Target, an antibiotic biosynthesis monooxygenase from Kutzneria (possibly one domain of it): MAATEIRQPCEAPAGPRTLLRRRSHTTRRHSFGATCNDSPVILTIAEIRVRAGCGDAFVAASRGAIEHILSSPGCRSAKLTRSLEDPCRYLVITEWDSLESHTQQFYYSEHLVNWRSAVSEFFDDPPMVEHVSEVLDARGEL

Starting design, a 91-residue minibinder: QSSEGYKIDITAASPEAHEALEELKEEYLEEAGSPRLSEEEANEFLEEAFEYMKENGVKLADISMYFKGLDEPSKVRDYRYDKGELVAIRQ

Computed backbone of the complex, before any changes:
């Protein structure tokens, strides 16, 4: 039963992903090349607690190693954030083409192993991971 | 009150290896009756994990063991298994 509690499973949408937006490959848009935001973007939020005093070294190691995440098929972006309220708490926030790009391709890949090898010495606990689907993306104007 | 000992984190470049190693970890945690393993239990887990990986042709995996003690600083022991060899990556 180990696999059923790998700290990754959440109640992500389980239905067919091709039906989430109901936007097919729109005939006029195939000449356009891409249909913006037709598929839901999946974000992964990995909470990393870093041992006290290790923050700068963790950030430095992450700078070189984050490419392991970005090189995984289906990864669109990766950012590392540090909590302003708790300096030992970091979030690695990554965007993926699909839930399976993270939960199947990345999670069971040498990309993940190489990322963790580069940074795990700074962790205070194993990371906690959550997957979310973007529901609303509104930007303020200045 | 926090328990003392090692938490185990596993990454592996195959679903089969990852599931098997997680199951082994759960067995050790259940026998220990704790979310953390003693030094002796963690070493036994690591040896059995290595035997599993060697016997089953695992290509690449890492095992990280995070220690917390009541009156001791935290530390990490990192191991990489790659093509038949298990090597300590960090002290």
């Amino acid at each position: 039963m180990a696999a059923t509690e790998i700290r990754q499973p959440c109640e992500a949408p389980a239905g067919p992903r091709t039906l989430l937006r109901r936007r097919s490959h729109t005939t006029r848009r195939h000449s356009f090349g891409a249909t913006c935001n037709d598929s839901p973007v999946i974000l992964t939020i990995a909470e990393i607690r870093v041992r006290a005093g290790c923050g700068d070294a963790f950030v430095a190691a992450s700078r070189g190693a984050i490419e392991h995440i970005l090189s995984s098929p289906g990864c669109r972006s990766a950012k590392l954030t540090r909590s302003l309220e708790d300096p030992c708490r970091y979030l690695v926030i990554t965007e993926w083409d699909s839930l399976e790009s993270h939960t199947q391709q990345f999670y069971y890949s040498e990309h993940l192993v190489n990322w963790r090898s580069a940074v795990s010495e700074f962790f205070d606990d194993p990371p906690m991971v959550e997957h979310v689907s973007e529901v609303l993306d509104a930007r303020g104007e200045l | 009150q926090s328990s003392e000992g090692y938490k185990i984190d596993i990454t592996a470049a195959s679903p089969e290896a990852h599931e098997a190693l997680e199951e082994l970890k759960e067995e050790y945690l259940e026998e220990a009756g704790s979310p953390r393993l003693s030094e002796e239990e963690a070493n036994e887990f690591l040896e059995e994990a290595f035997e599993y990986m060697k016997e089953n042709g695992v290509k690449l995996a890492d095992i990280s063991m995070y220690f917390k003690g009541l009156d001791e600083p935290s530390k990490v022991r990192d191991y990489r298994y790659d093509k038949g060899e298990l090597v300590a990556i960090r002290q």

The site combined a helical stretch of the target, displaying L112, V113, R116, S117 and E121, with two flanking loops. One loop carried Y108 and S109, and the other F123, D124, D125 and P126. The binder laid three strands across this surface, with nearby loops and its first helix at the edges. Mutated positions below are the binder's, and residues numbered above 100 are always the target's. All structures and binding effects described here were computed, not measured.

## Variant 1: position 14

The first mutation was S to L at position 14, a loop residue that only grazed Y108. The variant was predicted to bind worse and had no reliable pose, so the starting design remained the running best. So slight a contact hardly explained the loss, although serine may have suited the turn into the first helix.

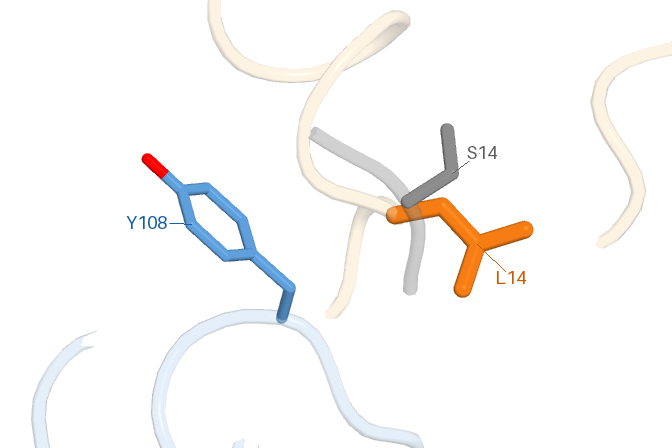
S to L at position 14 near Y108, overlaid on the earlier pose, with the old side chain gray, the new one orange and target residues blue. Throughout, dashed lines are the polar contacts of just the one model drawn; the text goes by what most predictions agree on, which may be fewer bonds.

## Variant 2: position 90

R to F at position 90 replaced a loop arginine that hydrogen-bonded to the S117 backbone and lay against E121 in a salt bridge. Predicted affinity fell sharply, and the variant was dropped. Its placement was uncertain, but phenylalanine can supply neither polar interaction, which probably mattered beside an acidic residue.

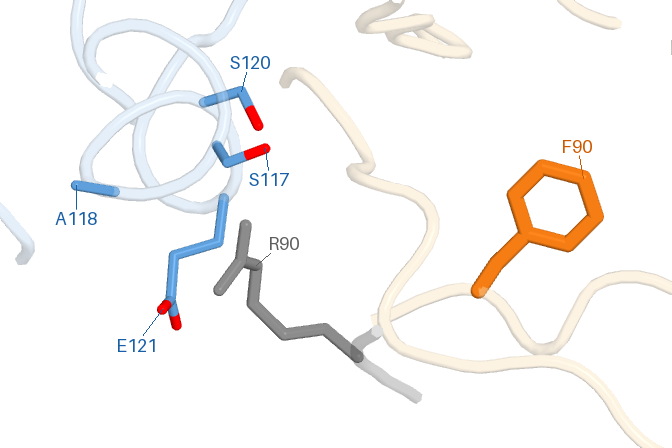
R to F at position 90, overlaid on the earlier pose near S117 and E121.

## Variant 3: positions 13 and 18

A to V at position 13 was paired with H to Q at position 18. The loop alanine had touched S109 and E110, while the helical histidine rested on Y107 and Y108 and hydrogen-bonded to Y107. The pair ranked far lower, gave no dependable pose and was discarded. Crowding by valine or loss of the histidine ring could have been responsible.

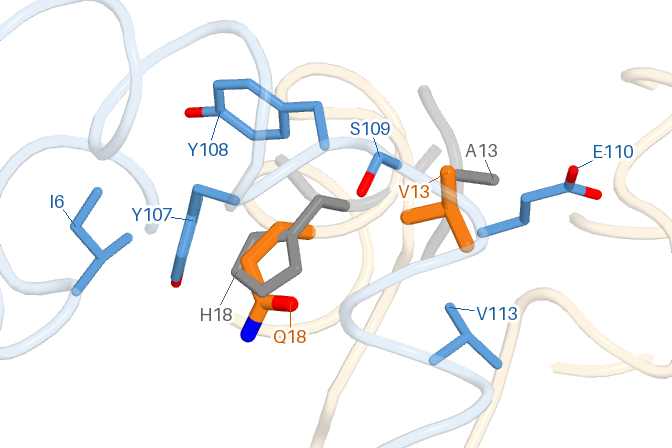
A to V at position 13 and H to Q at position 18, overlaid on the earlier pose near Y107, Y108, S109 and E110.

## Variant 4: positions 60 and 66

L to G at position 60 and Y to R at position 66 both altered the second strand. Leucine had covered E110 and V113, and tyrosine F123 and P126. Together the mutations were predicted to destabilize the complex greatly, and neither was kept. No clear binding geometry emerged. Two nonpolar contacts had probably been compromised, but their shares of the loss could not be separated.

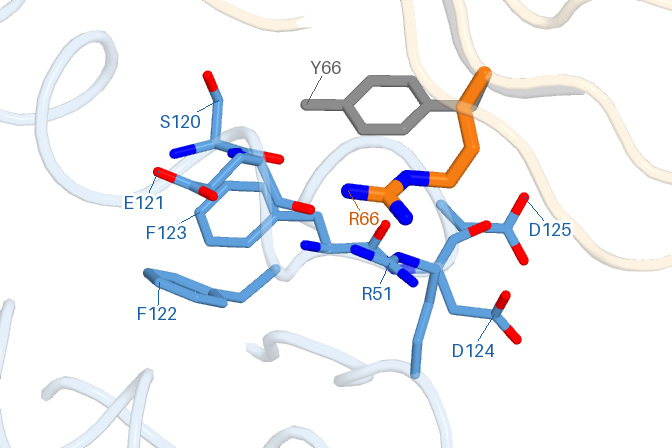
Y to R at position 66, overlaid on the earlier pose near F123, D124 and D125.

## Variant 5: position 73

P to S at position 73 changed a loop residue with no lasting target contact. The variant ranked about level with the running best and was not adopted. Serine also stayed clear of the target, and the loop apparently did not depend on proline's rigidity.

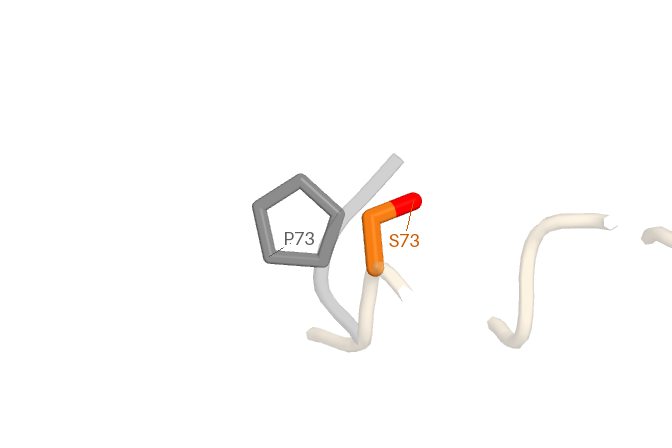
P to S at position 73, with no target residue close enough to draw.

## Variant 6: position 13

A to F at position 13 placed a ring where a methyl group had met S109 and E110. This was expected to reduce affinity and was set aside. Phenylalanine touched the same residues, but the binder shifted. Its D62 lost contact with V113 and its hydrogen bond to S117, and its R80 lost the bond to N114. Accommodating bulk at the edge seemed to have disturbed the center.

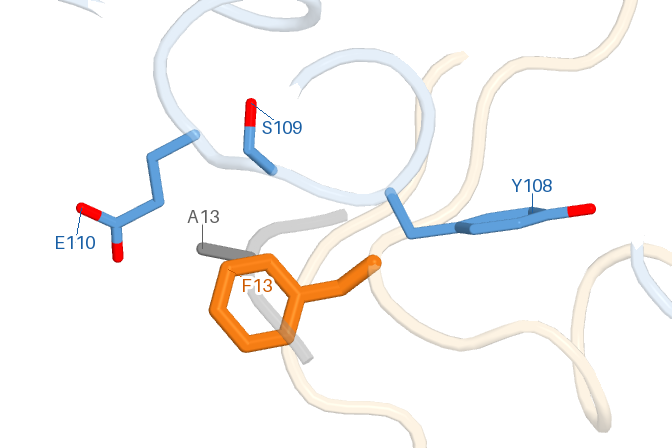
A to F at position 13 beside Y108, S109 and E110.

## Variant 7: position 60

L to E at position 60 exchanged the leucine lying on E110 and V113. The variant ranked lower, leaving the running best unchanged. Its pose was unresolved, but a carboxylate would plausibly be repelled by E110 and make a poor cover for V113.

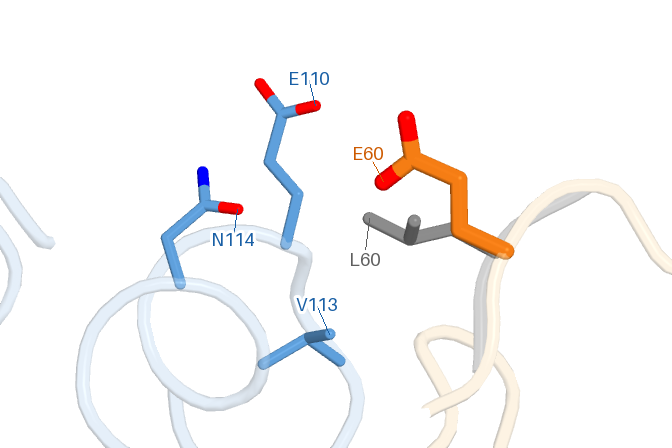
L to E at position 60, overlaid on the earlier pose near E110, V113 and N114.

## Variant 8: positions 19 and 80

E to V at position 19 accompanied R to L at position 80. The helical glutamate had no regular target partner, whereas the arginine, on the third strand, hydrogen-bonded to N114 and S117. The variant was predicted to bind much worse, could not be placed reliably and was dropped. Leucine cannot form those side-chain bonds, though valine might also have weakened the helix.

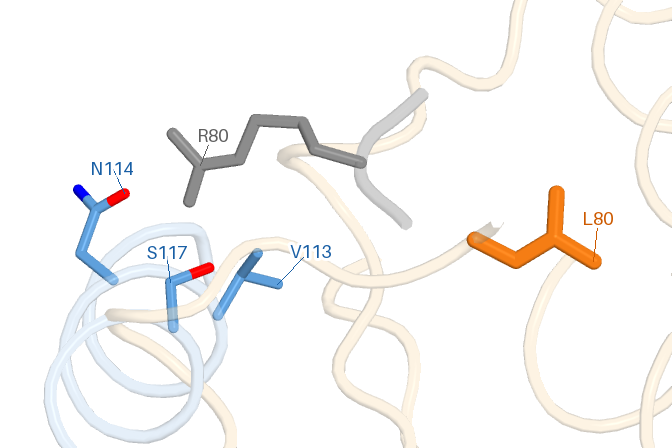
R to L at position 80, overlaid on the earlier pose near V113, N114 and S117.

## Variant 9: positions 68 and 80

K to D at position 68 was combined with R to N at position 80. The loop lysine had no consistent target contact, and the arginine bonded to N114 and S117. Predicted affinity rose, and this became the running best.

D68 remained out of contact, while N80 kept the bond to S117. In a shifted pose, the binder's D62 moved from V113 to R116 and its I89 settled against S117 and E121, although its R36 lost a salt bridge to D125. The new seating may have supplied the gain, which could be credited to neither mutation alone.

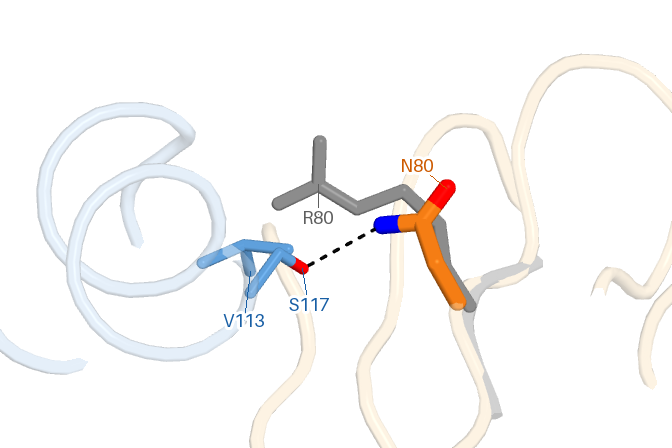
R to N at position 80 near V113 and S117, with the old binder overlaid on the new pose.

## Variant 10: position 11

T to M at position 11 lengthened a first-strand side chain that sat against L112 and V113. The variant ranked far lower and was not retained. With no trustworthy pose, the cause was unclear, though methionine may have fitted poorly in this particular background.

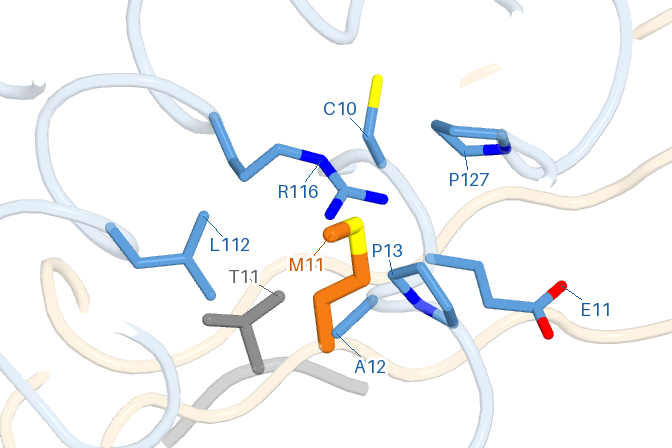
T to M at position 11, overlaid on the earlier pose near L112, R116 and P127.

## Variant 11: positions 11, 15, 68 and 80

Four mutations came together: T to M at position 11, P to K at position 15, D to K at position 68 and N to R at position 80. Threonine had touched L112 and V113, proline had rested on Y108, aspartate had no steady partner, and asparagine had bonded to S117. The combination was predicted to stabilize the complex and became the running best.

The binder shifted again. M11 contacted L112, V113 and R116, and K15 lay on Y108 and hydrogen-bonded to Q104. The restored K68 formed salt bridges with D124 and D125, and the restored R80 bonded to S117. The binder's R36 regained its bridge to D125 as K7 lost its own. Methionine, unfavorable alone, was thus accommodated in this company, but no single mutation could be given the credit.

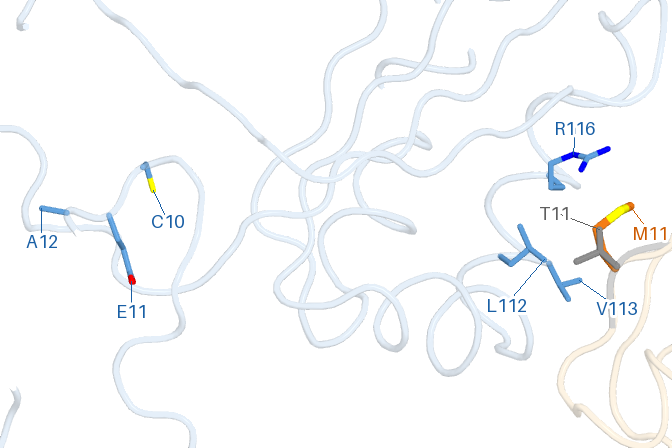
T to M at position 11 beside L112, V113 and R116.

## Variant 12: position 15

K to D at position 15 replaced the first-helix lysine that contacted Y108 and Q104. Predicted affinity dropped steeply, so lysine stayed. No pose was well defined. Aspartate may have offered too little nonpolar surface to lie against the tyrosine ring.

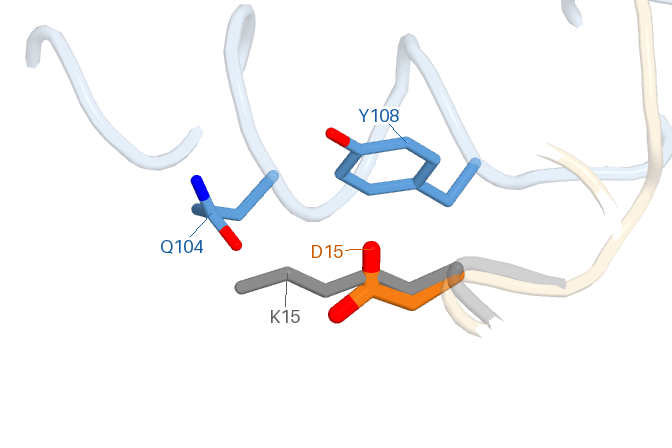
K to D at position 15, overlaid on the earlier pose near Q104 and Y108.

## Variant 13: position 62

D to F at position 62 changed a second-strand aspartate that touched V113 and hydrogen-bonded to S117. The variant was predicted to bind better and took over as the running best.

The ring spread across R116, S117 and S120. The binder's D78 traded its hydrogen bond to S120 for a packing contact, M11 left V113, and R36 lost its bridge to D125. Covering the helix face, without burying a carboxylate, probably outweighed the lost polar bonds.

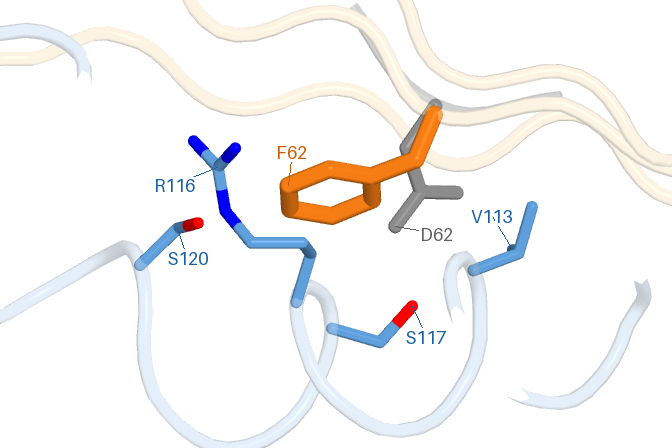
D to F at position 62 beside V113, R116, S117 and S120.

## Variant 14: position 91

Q to Y at position 91 altered the binder's last residue, which had no persistent target contact. Predicted affinity was essentially unchanged, and glutamine was kept. Tyrosine found no partner either, as might be expected of a free chain end.

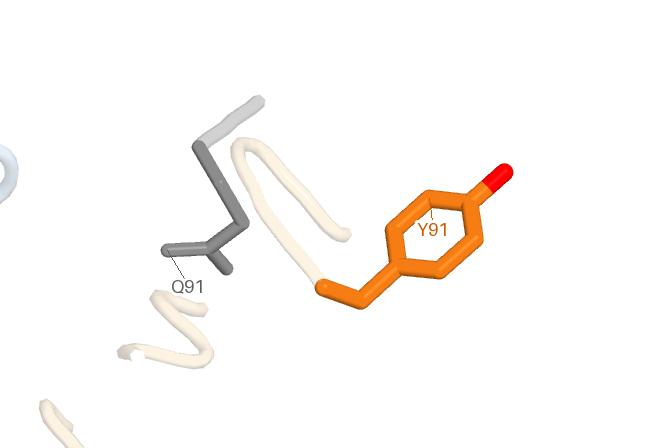
Q to Y at position 91, with the old binder overlaid on the new pose and no target residue close enough to draw.

## Variant 15: position 15

K to E at position 15 reversed the charge of a residue that by now contacted only Y108. The variant ranked about the same, and the running best stood. Glutamate lay on Y108 as lysine had. Although aspartate had been tried in a different background, the comparison suggested that nonpolar surface mattered more here than charge.

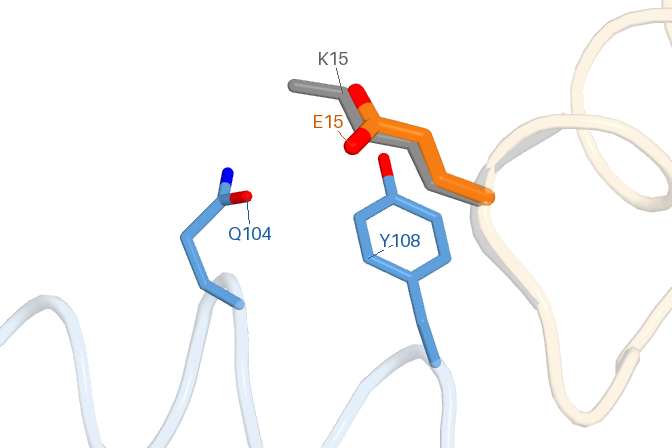
K to E at position 15 near Q104 and Y108.

## Variant 16: position 12

A to K at position 12 enlarged a first-strand residue at the fringe of Y107, Y108, S109 and V113. The mutation was expected to reduce affinity severely and was discarded. Lysine made only the same faint contacts. The binder's A13 left S109 and its R80 lost hydrogen bonds to N114 and S117, although R36 and D78 regained polar contacts. The long side chain may have disturbed the binder's seating, but the contacts only partly explained so large a loss.

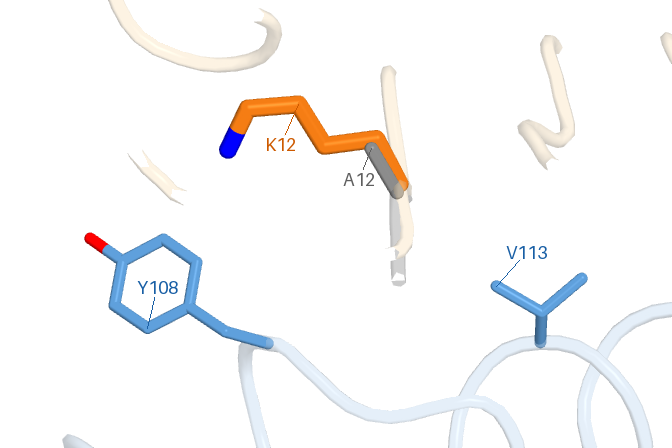
A to K at position 12 near Y108 and V113.

## Variant 17: position 78

D to T at position 78 replaced a third-strand aspartate that lay on S120 and hydrogen-bonded to the E121 backbone. The mutation was expected to enhance affinity and was carried forward. Threonine kept the S120 contact without the backbone bond, and the binder's S64 gained a hydrogen bond to R116. Threonine favors strands, and removing a negative charge near E121 may also have helped.

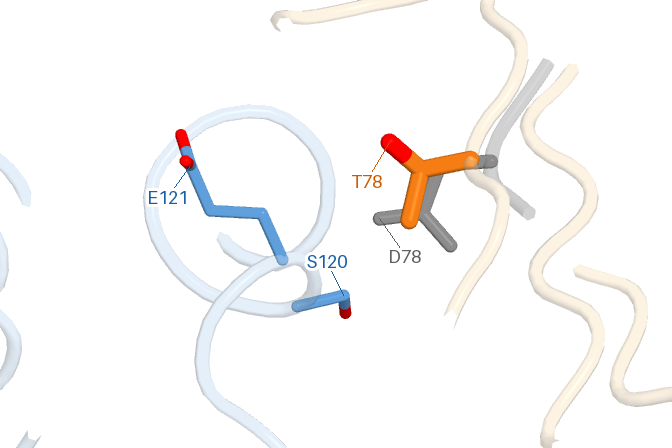
D to T at position 78 beside S120 and E121.

## What the predictions favored

Variant 17 was the best overall and ranked far higher than the start, with a confidently modelled interface. It differed by T to M at position 11, P to K at position 15, D to F at position 62 and D to T at position 78.

Final design: QSSEGYKIDIMAASKEAHEALEELKEEYLEEAGSPRLSEEEANEFLEEAFEYMKENGVKLAFISMYFKGLDEPSKVRTYRYDKGELVAIRQ

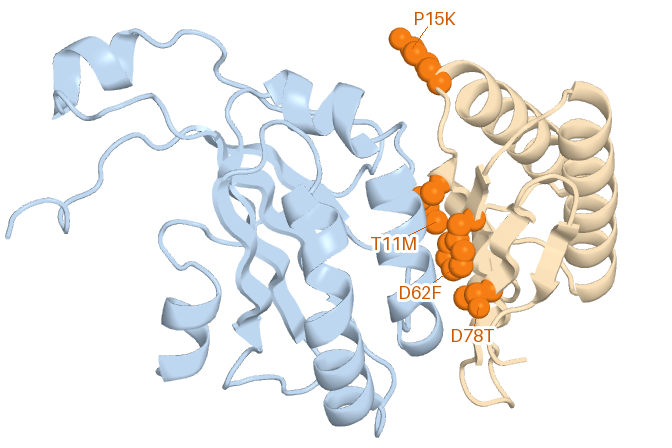
The whole final complex, with the target pale blue, the binder pale orange and side chains that differ from the start shown as orange spheres.

Over the target's helix, the predictions favored nonpolar cover: leucine at binder position 60 on V113, phenylalanine at 62 across R116, S117 and S120, and uncharged threonine at 78. Methionine at 11 covered L112, but was accepted only alongside other mutations.

Polar groups surrounded this core. The binder's R90 paired with E121, K7 with D125, K68 with D124 and D9 with R116. Position 80 appeared to need a hydrogen-bonding partner for S117, either arginine or asparagine. The binder's Y66 covered F123 and P126 and its H18 lay on Y107 and Y108, though neither was tested alone. At position 15, lysine and glutamate served about equally against Y108.

The predictions argued against larger side chains at positions 12 to 14, aspartate at 15, acidic residues at 60, 62 and 78, and phenylalanine in place of arginine at 90. The substitutions at 73 and 91, away from the target, made little difference.